# Tuning a nanobody against a RelE/ParE toxin

A phenylalanine, flanked by a lysine and an arginine, sits in a loop of a type II toxin-antitoxin system RelE/ParE family toxin from Chloracidobacterium sp. Together with nearby helices and an acidic loop, it forms the site addressed by our binder, a nanobody.

Target sequence: MKARFHRLERLELKSAVEYYNREEPGLGDIFGRIVREATSELRAEPQRWPVFEGRIRRYFLKKFRYVLLYAESQGSILVVAVMHSSRKPGYWKDRVD

Starting nanobody: QVQLVESGGGLVQAGGSLRLSCAASGRTFSIFAIGWFRQAPGKEREFVAAIIWDGDRTYYADSVKGRFTISRDNAKNTVYLQMNSLKPEDTAVYYCAAVSTLGIGLRRVSAYDYWGQGTQVTVSS

Here is the predicted structure of the unmutated complex.
């Protein structure tokens, strides 16, 4: 099962990695690794985490105050948001249809 | 919930060494990082060093690089700060702090959720 990021979500991931690397060398690399580990969990157990809205599920990232919003689609995982936990809910909805 | 207890502070002459300990208890599984901070009288609490709980990554304030070493004993849930070549300017109360879920950078006081009570380090000339 594949996990994919929407174009805008890849930019969110890149921005977070860059932010943490500016704070400390290598910290953003740890963030990136933890996102990759999260997507491995999502691929292994796509329905383990609660439905947040519609078909979108919510995974609270380990170690960082970020949330992955994802959906299962035809045997793969689509990550539709990589957002700081303090961000306003719903901004990602224009990305999913 | 995480509790932190510092120990190992004391009085030492300039050029000497001390080893501080930070013993963690409670939900230690969830810890992402432990940091050491220090506060001299009349000054703000400042970053000294941090260690990623899982990891091979450590970070140091420029003022302590090469003199201080942060390390961890996973079996004892304890983080150490080995302080060598101590200077009078290192005199402060030293605090350890823990964060489970990082929202901002590791050098910032506000990044940390749990704090110990502090241990006094005094370096005489």
């Amino acid at each position: 099962m594949k996990a994919r990021f929407h174009r805008l979500e890849r930019l969110e991931l890149k921005s977070a990695v860059e932010y943490y690397n500016r704070e400390e060398p290598g910290l953003g690399d740890i963030f990136g690794r933890i996102v990759r580990e999260a997507t491995s969990e999502l691929r292994a157990e796509p329905q383990r985490w609660p439905v947040f809205e519609g078909r979108i599920r919510r995974y609270f990232l380990k170690k960082f105050r970020y949330v992955l919003l994802y959906a299962e689609s035809q045997g793969s995982i689509l990550v539709v948001a990589v957002m700081h936990s303090s961000r306003k809910p719903g901004y990602w909805k224009d990305r999913v249809d | 919930q995480v509790q932190l207890v510092e120990s190992g502070g004391g009085l030492v002459q300039a050029g000497g060494s001390l080893r501080l300990s930070c013993a963690a208890s409670g939900r230690t599984f969830s810890i992402f990082a432990i940091g050491w901070f220090r506060q001299a009288p009349g000054k703000e609490r400042e970053f000294v060093a941090a260690i990623i709980w899982d990891g091979d990554r450590t970070y140091y304030a420029d003022s302590v690089k090469g003199r201080f070493t942060i390390s961890r004993d996973n079996a004892k849930n304890t983080v150490y700060l080995q302080m060598n070549s101590l200077k009078p300017e290192d005199t402060a109360v030293y605090y350890c702090a823990a964060v489970s879920t990082l929202g901002i950078g590791l050098r910032r006081v506000s990044a940390y959720d749990y704090w110990g009570q502090g241990t006094q380090v005094t370096v005489s000339s």

Every structure and outcome here is a model's prediction, plausible but unverified by experiment. Numbering is sequential along each chain, with no antibody scheme applied. Mutations are always in the nanobody, and each design is built on and compared with the best so far, called the reference.

## Design 1: Tyr32 and Pro105

Problem: Which way does predicted affinity move with tyrosine in place of Phe32 and proline in place of Gly105?

Solution: Sharply downward, with no reliable pose. In CDR1, Phe32 nestles against target Leu27, Ile30, Lys63 and Phe64. A hydroxyl may suit that greasy patch poorly, or proline may distort CDR3.

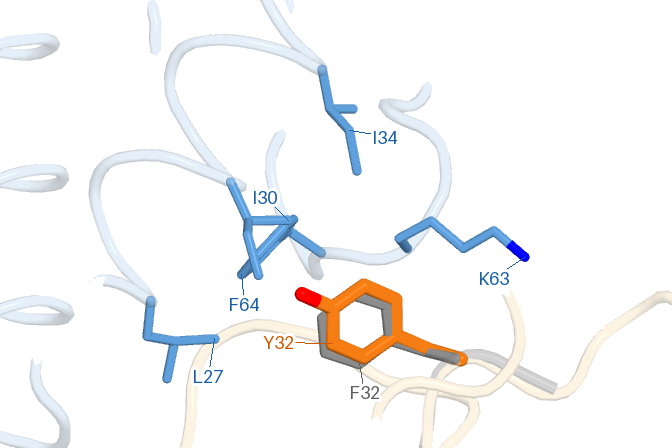
Tyr32 overlaid on the reference pose near target Leu27, Ile30 and Phe64, with old side chains gray, new ones orange and target residues blue. In every panel, a dashed line is a polar contact in that particular model; the text follows the consensus of the predictions, so the two can differ.

## Design 2: Pro101 and Asp105

Problem: Would the model prefer proline in place of Thr101 and aspartate in place of Gly105?

Solution: No, it strongly prefers the reference and cannot place this design confidently. In CDR3, Thr101 lies along target Lys63, Phe64 and Arg65. Proline could bend that stretch, while aspartate brings negative charge near target Glu23.

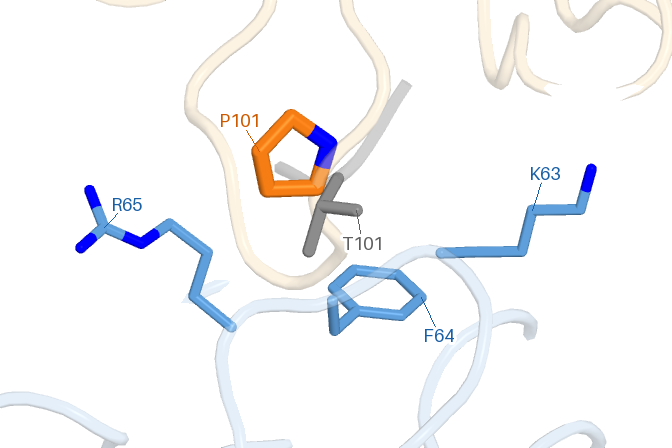
Pro101 overlaid on the reference pose beside target Lys63, Phe64 and Arg65.

## Design 3: Trp59

Problem: Does tryptophan in place of Tyr59 improve predicted affinity?

Solution: Yes, it improves. This CDR2 position keeps its contact with target Glu24 and its hydrogen bond to the target's Pro25 backbone, and the larger ring also reaches target Leu27. The nanobody's Leu106 and Arg107 gain backbone hydrogen bonds to Glu24. This becomes the reference.

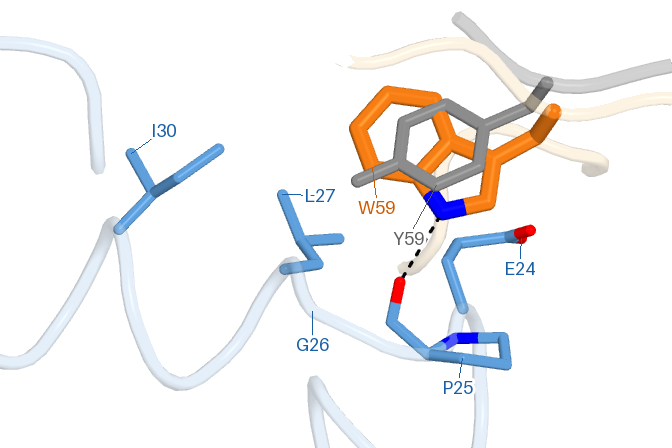
Trp59 replacing tyrosine beside target Glu24, Pro25 and Leu27.

## Design 4: Glu100 and Asp102

Problem: Where does computed affinity go with glutamate in place of Ser100 and aspartate in place of Leu102?

Solution: Far down, leaving no dependable pose. Ser100 only grazes the target, but Leu102 rests on target Leu27 and Phe64 and pairs its backbone with Lys63 and Arg65. Burying a charge there is probably costly.

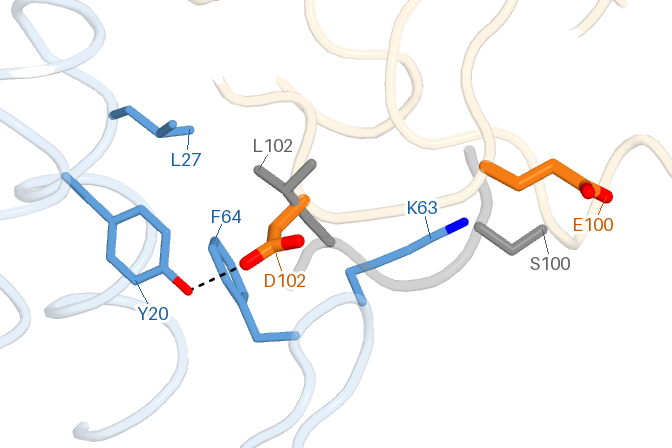
Asp102 and Glu100 with target Tyr20, Leu27, Lys63 and Phe64.

## Design 5: Thr30 and His102

Problem: Would threonine in place of Ser30 and histidine in place of Leu102 be favored over the reference?

Solution: No, the reference is predicted to bind far better, and no convincing pose emerges. Ser30 is peripheral, so suspicion falls on putting a polar ring in leucine's hydrophobic seat.

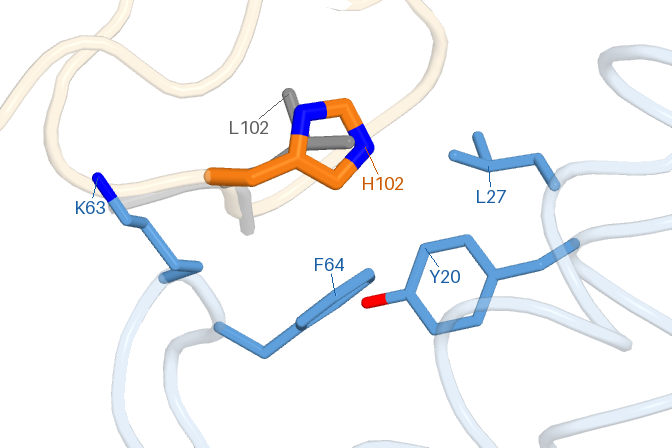
His102 among target Tyr20, Leu27 and Phe64.

## Design 6: Tyr29 and Tyr59

Problem: Can you tell whether tyrosine in place of both Phe29 and Trp59 improves modelled affinity?

Solution: It holds about steady, so the reference stays. Position 29 skims target Lys63 either way. Tyr59 trades target Leu27 for Pro25, and the extra CDR3 bonds to Glu24 vanish. A new salt bridge from the nanobody's Asp113 to target Arg65 may compensate.

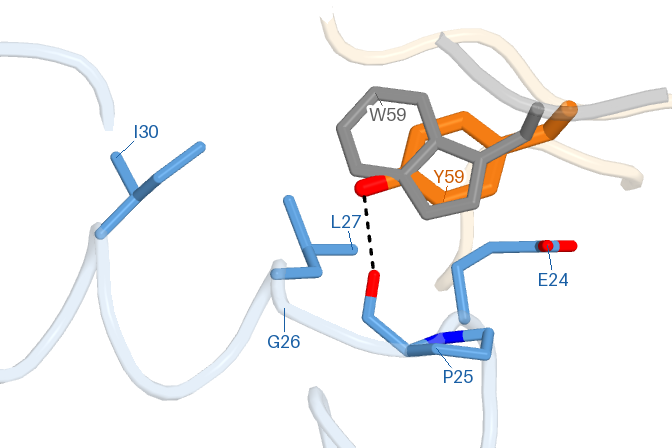
Tyr59 replacing tryptophan near target Glu24, Pro25 and Leu27.

## Design 7: Glu55 and Tyr57

Problem: Which way does predicted affinity move with glutamate in place of Gly55 and tyrosine in place of Arg57?

Solution: Upward. Gly55 has no lasting contact, whereas glutamate forms a salt bridge with target Arg33. Tyr57 gives up arginine's hydrogen bond to the target's Pro25 backbone but lies against Gly26 and Ile30. Either CDR2 mutation could help, and both carry forward.

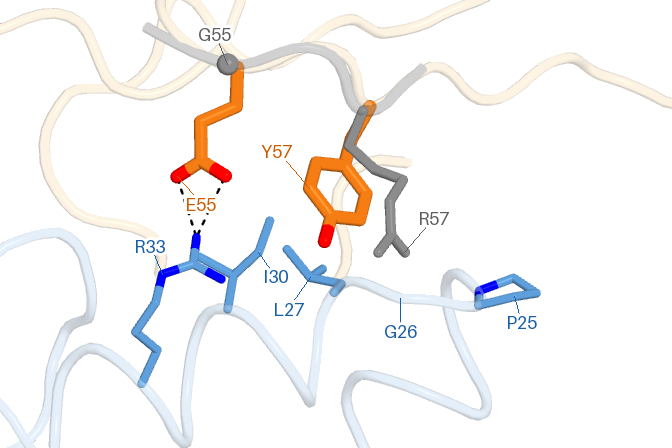
Glu55 and Tyr57 with target Gly26, Ile30 and Arg33.

## Design 8: Tyr30 and Asn113

Problem: Would the model prefer tyrosine in place of Ser30 and asparagine in place of Asp113?

Solution: No, the reference is expected to bind better. Tyr30 adds no real contact. Neutral Asn113 loses the salt bridge to target Arg65, the likelier cause, and the nanobody's Thr101 loses its backbone hydrogen bond to that arginine.

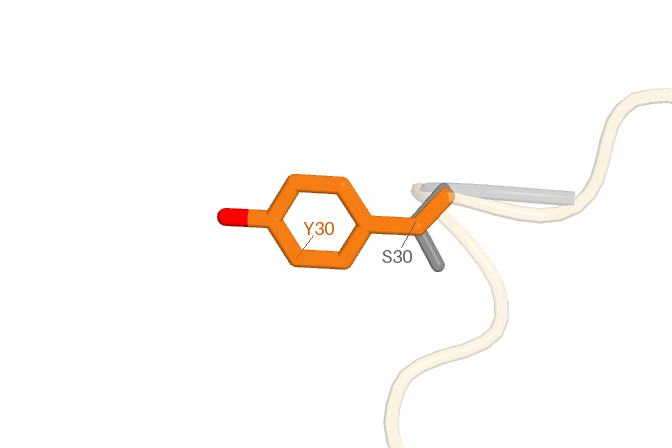
Tyr30 replacing serine, with no target residue close enough to draw.

## Design 9: Ile106 and Gln107

Problem: Do isoleucine in place of Leu106 and glutamine in place of Arg107 improve computed affinity?

Solution: No, it drops. Ile106 still covers target Glu24 and Leu27, and adds a backbone hydrogen bond. Gln107 touches Glu24 but cannot keep arginine's salt bridge, which suggests the charge matters.

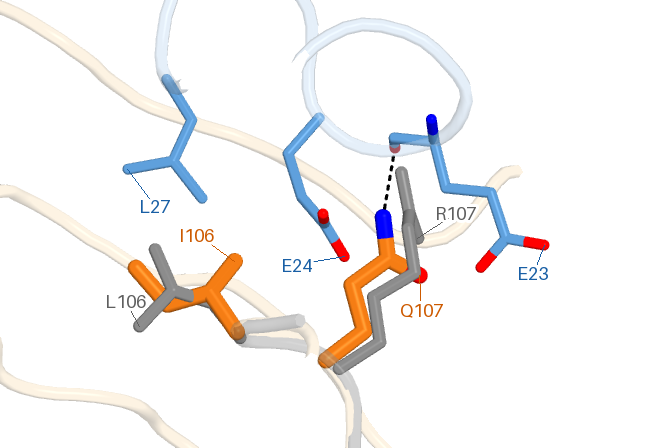
Ile106 and Gln107 beside target Glu23, Glu24 and Leu27.

## Design 10: Asn105 and Glu107

Problem: Where does predicted affinity go with asparagine in place of Gly105 and glutamate in place of Arg107?

Solution: Steeply down, with no trustworthy pose. Gly105 bonds to target Tyr19 through its backbone, which asparagine could also do. Glu107, however, swaps the salt bridge with target Glu24 for likely repulsion.

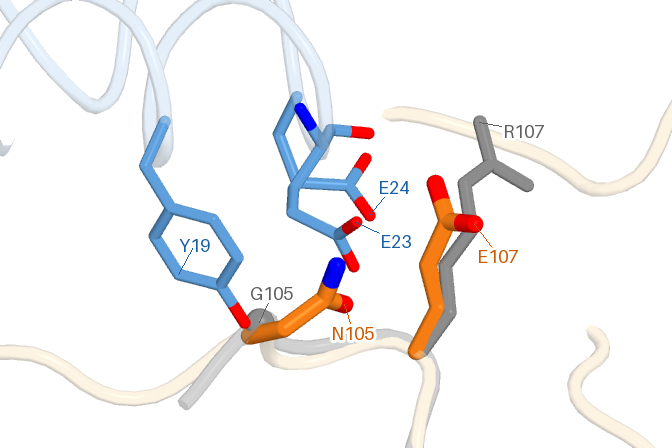
Asn105 and Glu107 overlaid on the reference pose near target Tyr19, Glu23 and Glu24.

## Design 11: Ser55 and Tyr59

Problem: Would serine in place of Glu55 and tyrosine in place of Trp59 be favored over the reference?

Solution: No, the reference is predicted to bind better. Ser55 loses the salt bridge to target Arg33 and merely brushes Ile30, while Tyr59 lets go of target Leu27. Since design 6 tolerates Tyr59, the missing bridge looks more important.

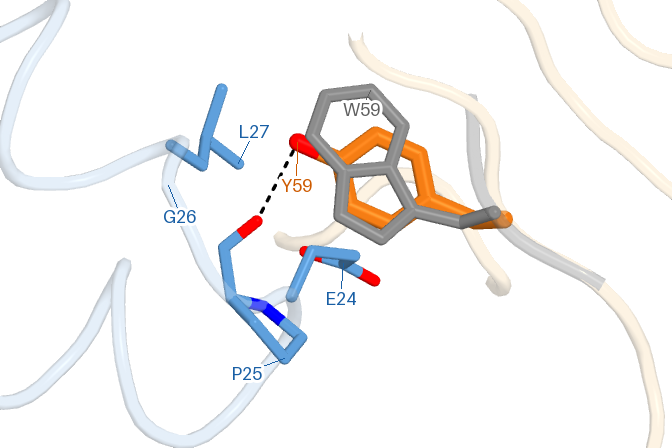
Tyr59 replacing tryptophan by target Glu24, Pro25 and Leu27.

## Design 12: Asn101 and Asn106

Problem: Does asparagine in place of both Thr101 and Leu106 improve modelled affinity?

Solution: No, it plunges, and the pose becomes uncertain. Thr101 leans on target Lys63, Phe64 and Arg65, and Leu106 on Glu24 and Leu27. Polar amides probably cover these surfaces poorly, though either mutation could be responsible.

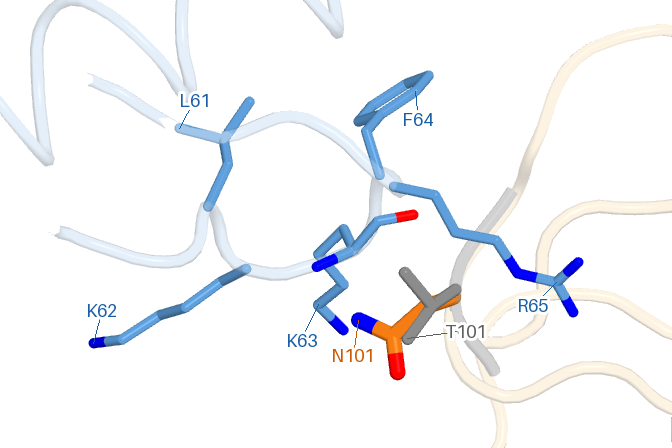
Asn101 beside target Lys63, Phe64 and Arg65.

## Design 13: Gly57 and His103

Problem: Which way does predicted affinity move with glycine in place of Tyr57 and histidine in place of Gly103?

Solution: Downward. Removing the ring uncovers target Gly26 and Ile30, and the nanobody's Phe32 also leaves Ile30. In CDR3, His103 reaches target Arg65 and keeps glycine's backbone hydrogen bond to His84, but loses the one to Tyr20. The lost packing plausibly outweighs the gain.

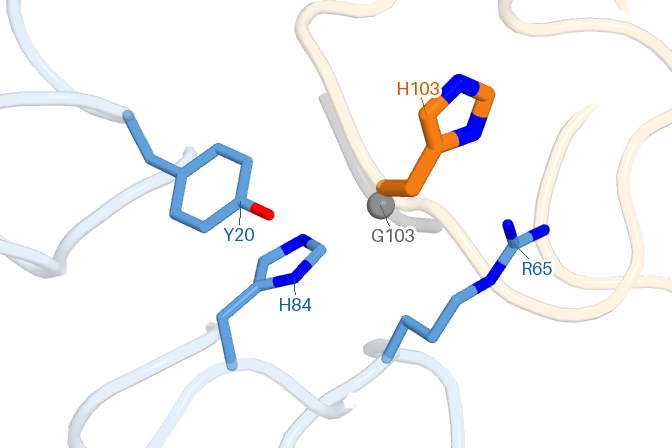
His103 near target Tyr20, Arg65 and His84.

## Design 14: Val59 and Glu103

Problem: Would the model prefer valine in place of Trp59 and glutamate in place of Gly103?

Solution: No, the reference is expected to bind better. Glu103 gains a salt bridge to target Arg65 and hydrogen bonds with His84. But little Val59 holds only target Glu24, and the nanobody's Phe32 slips off target Leu27 and Ile30, while its Ile52 leaves Ile30. That loosening may mask a useful acid.

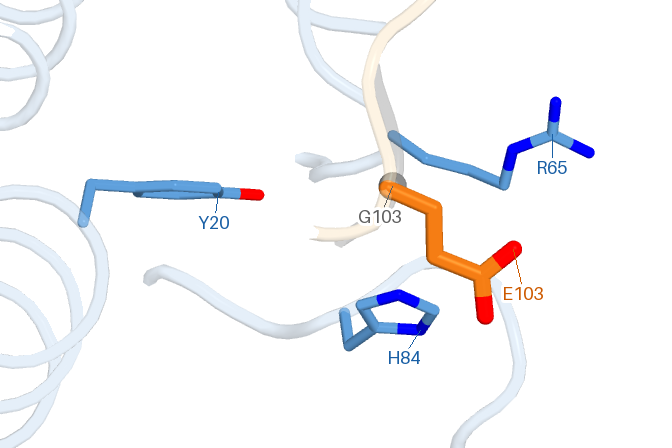
Glu103 among target Tyr20, Arg65 and His84.

## Design 15: Arg59 and Val104

Problem: Do arginine in place of Trp59 and valine in place of Ile104 improve computed affinity?

Solution: No, it falls. Position 104 remains marginal. Arg59 gains a salt bridge with target Glu24 and keeps the Pro25 hydrogen bond, but misses Leu27. The nanobody's Phe32 and Ile52 lose the same packing again, and the charge pair apparently cannot make up for it.

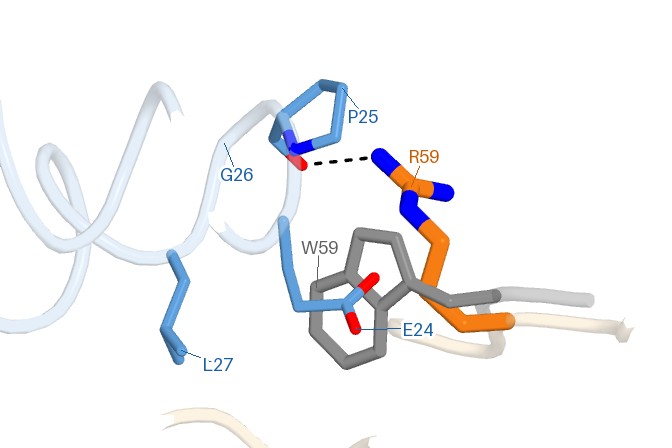
Arg59 beside target Glu24, Pro25 and Leu27.

## Design 16: Leu59 and Asn108

Problem: Where does predicted affinity go with leucine in place of Trp59 and asparagine in place of Arg108?

Solution: Down. Leu59 touches only target Glu24, and Asn108 drops the salt bridge to target Glu23. The nanobody's Phe32 and Ile52 loosen once more, hinting that an aromatic ring at 59 helps seat them.

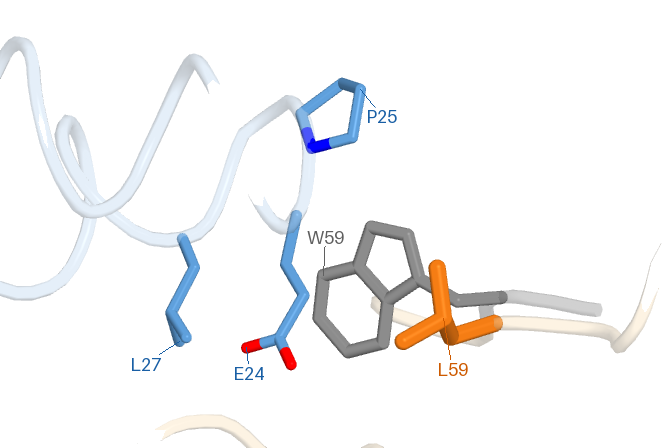
Leu59 near target Glu24, Pro25 and Leu27.

## Design 17: Asp103 and Asn105

Problem: Would aspartate in place of Gly103 and asparagine in place of Gly105 be favored over the reference?

Solution: Yes, the pair is predicted to bind better and carries forward. Asp103 exchanges backbone bonds to target Tyr20 and His84 for contact with Arg65 and a side-chain hydrogen bond to His84. Asn105 keeps the bond to target Tyr19 and adds packing on Glu23 and Glu24. These gains seem to outweigh losses elsewhere, including the bridge from the nanobody's Arg108. The result also points to Glu107 as the trouble in design 10.

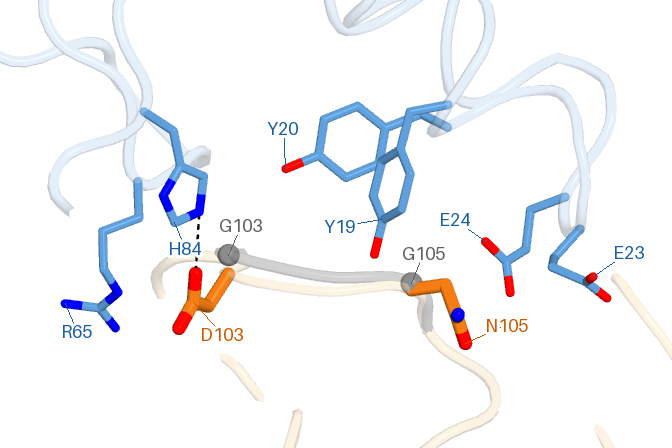
Asp103 and Asn105 with target Tyr19, Glu23, Glu24, Arg65 and His84.

## Design 18: Asp30 and Val101

Problem: Do aspartate in place of Ser30 and valine in place of Thr101 improve modelled affinity?

Solution: Yes, it rises, and both are kept. The contacts don't explain why: Asp30 still only grazes target Lys63, and Val101 meets target Phe64 and Arg65 as threonine does. A greasier side chain at 101 or distant attraction to the lysine might contribute.

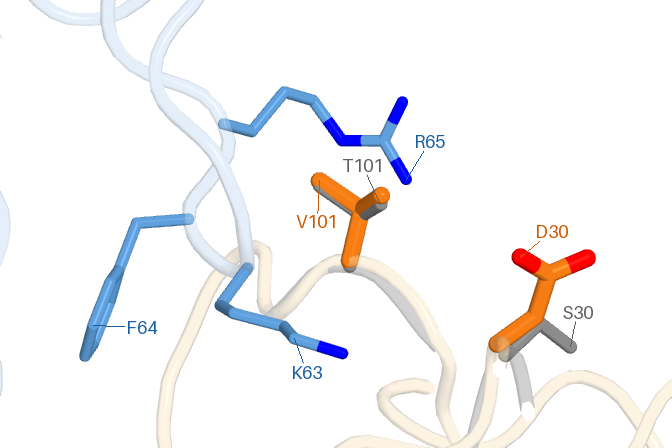
Val101 and Asp30 with target Lys63, Phe64 and Arg65.

## What this target wants

Design 18 is the best overall, with a confidently modelled interface and far better predicted binding than the start. It carries Asp30, Glu55, Tyr57, Trp59, Val101, Asp103 and Asn105.

Final nanobody: QVQLVESGGGLVQAGGSLRLSCAASGRTFDIFAIGWFRQAPGKEREFVAAIIWDEDYTWYADSVKGRFTISRDNAKNTVYLQMNSLKPEDTAVYYCAAVSVLDINLRRVSAYDYWGQGTQVTVSS

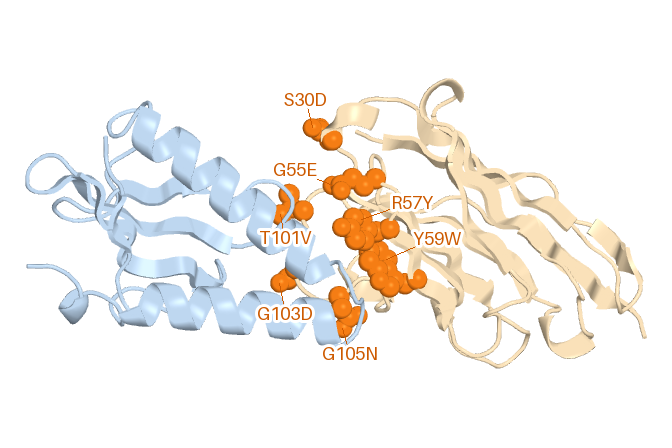
The final complex, with the target pale blue, the nanobody pale orange and mutated side chains as orange spheres.

The predictions favor a hydrophobic center. The nanobody's Phe32, Ile52, Val101, Leu102 and Leu106 cover target Tyr20, Leu27, Ile30 and Phe64, while the backbone at 102 pairs with target Lys63 and Arg65. Aromatic rings at 57 and 59 extend that cover, with tryptophan's edge over tyrosine at 59 depending on context.

Around the center, they favor complementary charge: glutamate at 55 for target Arg33, aspartate at 103 for target Arg65 and His84, and arginine at 107 for target Glu24. Asp113 looks worth keeping, and asparagine fits at 105.

Designs fare worse with polar residues at 102 or 106, proline at 101 or 105, tyrosine at 32, a nonaromatic residue at 59, or a neutral or acidic one at 107. Each of these comes paired with another mutation, so the warnings are inferences.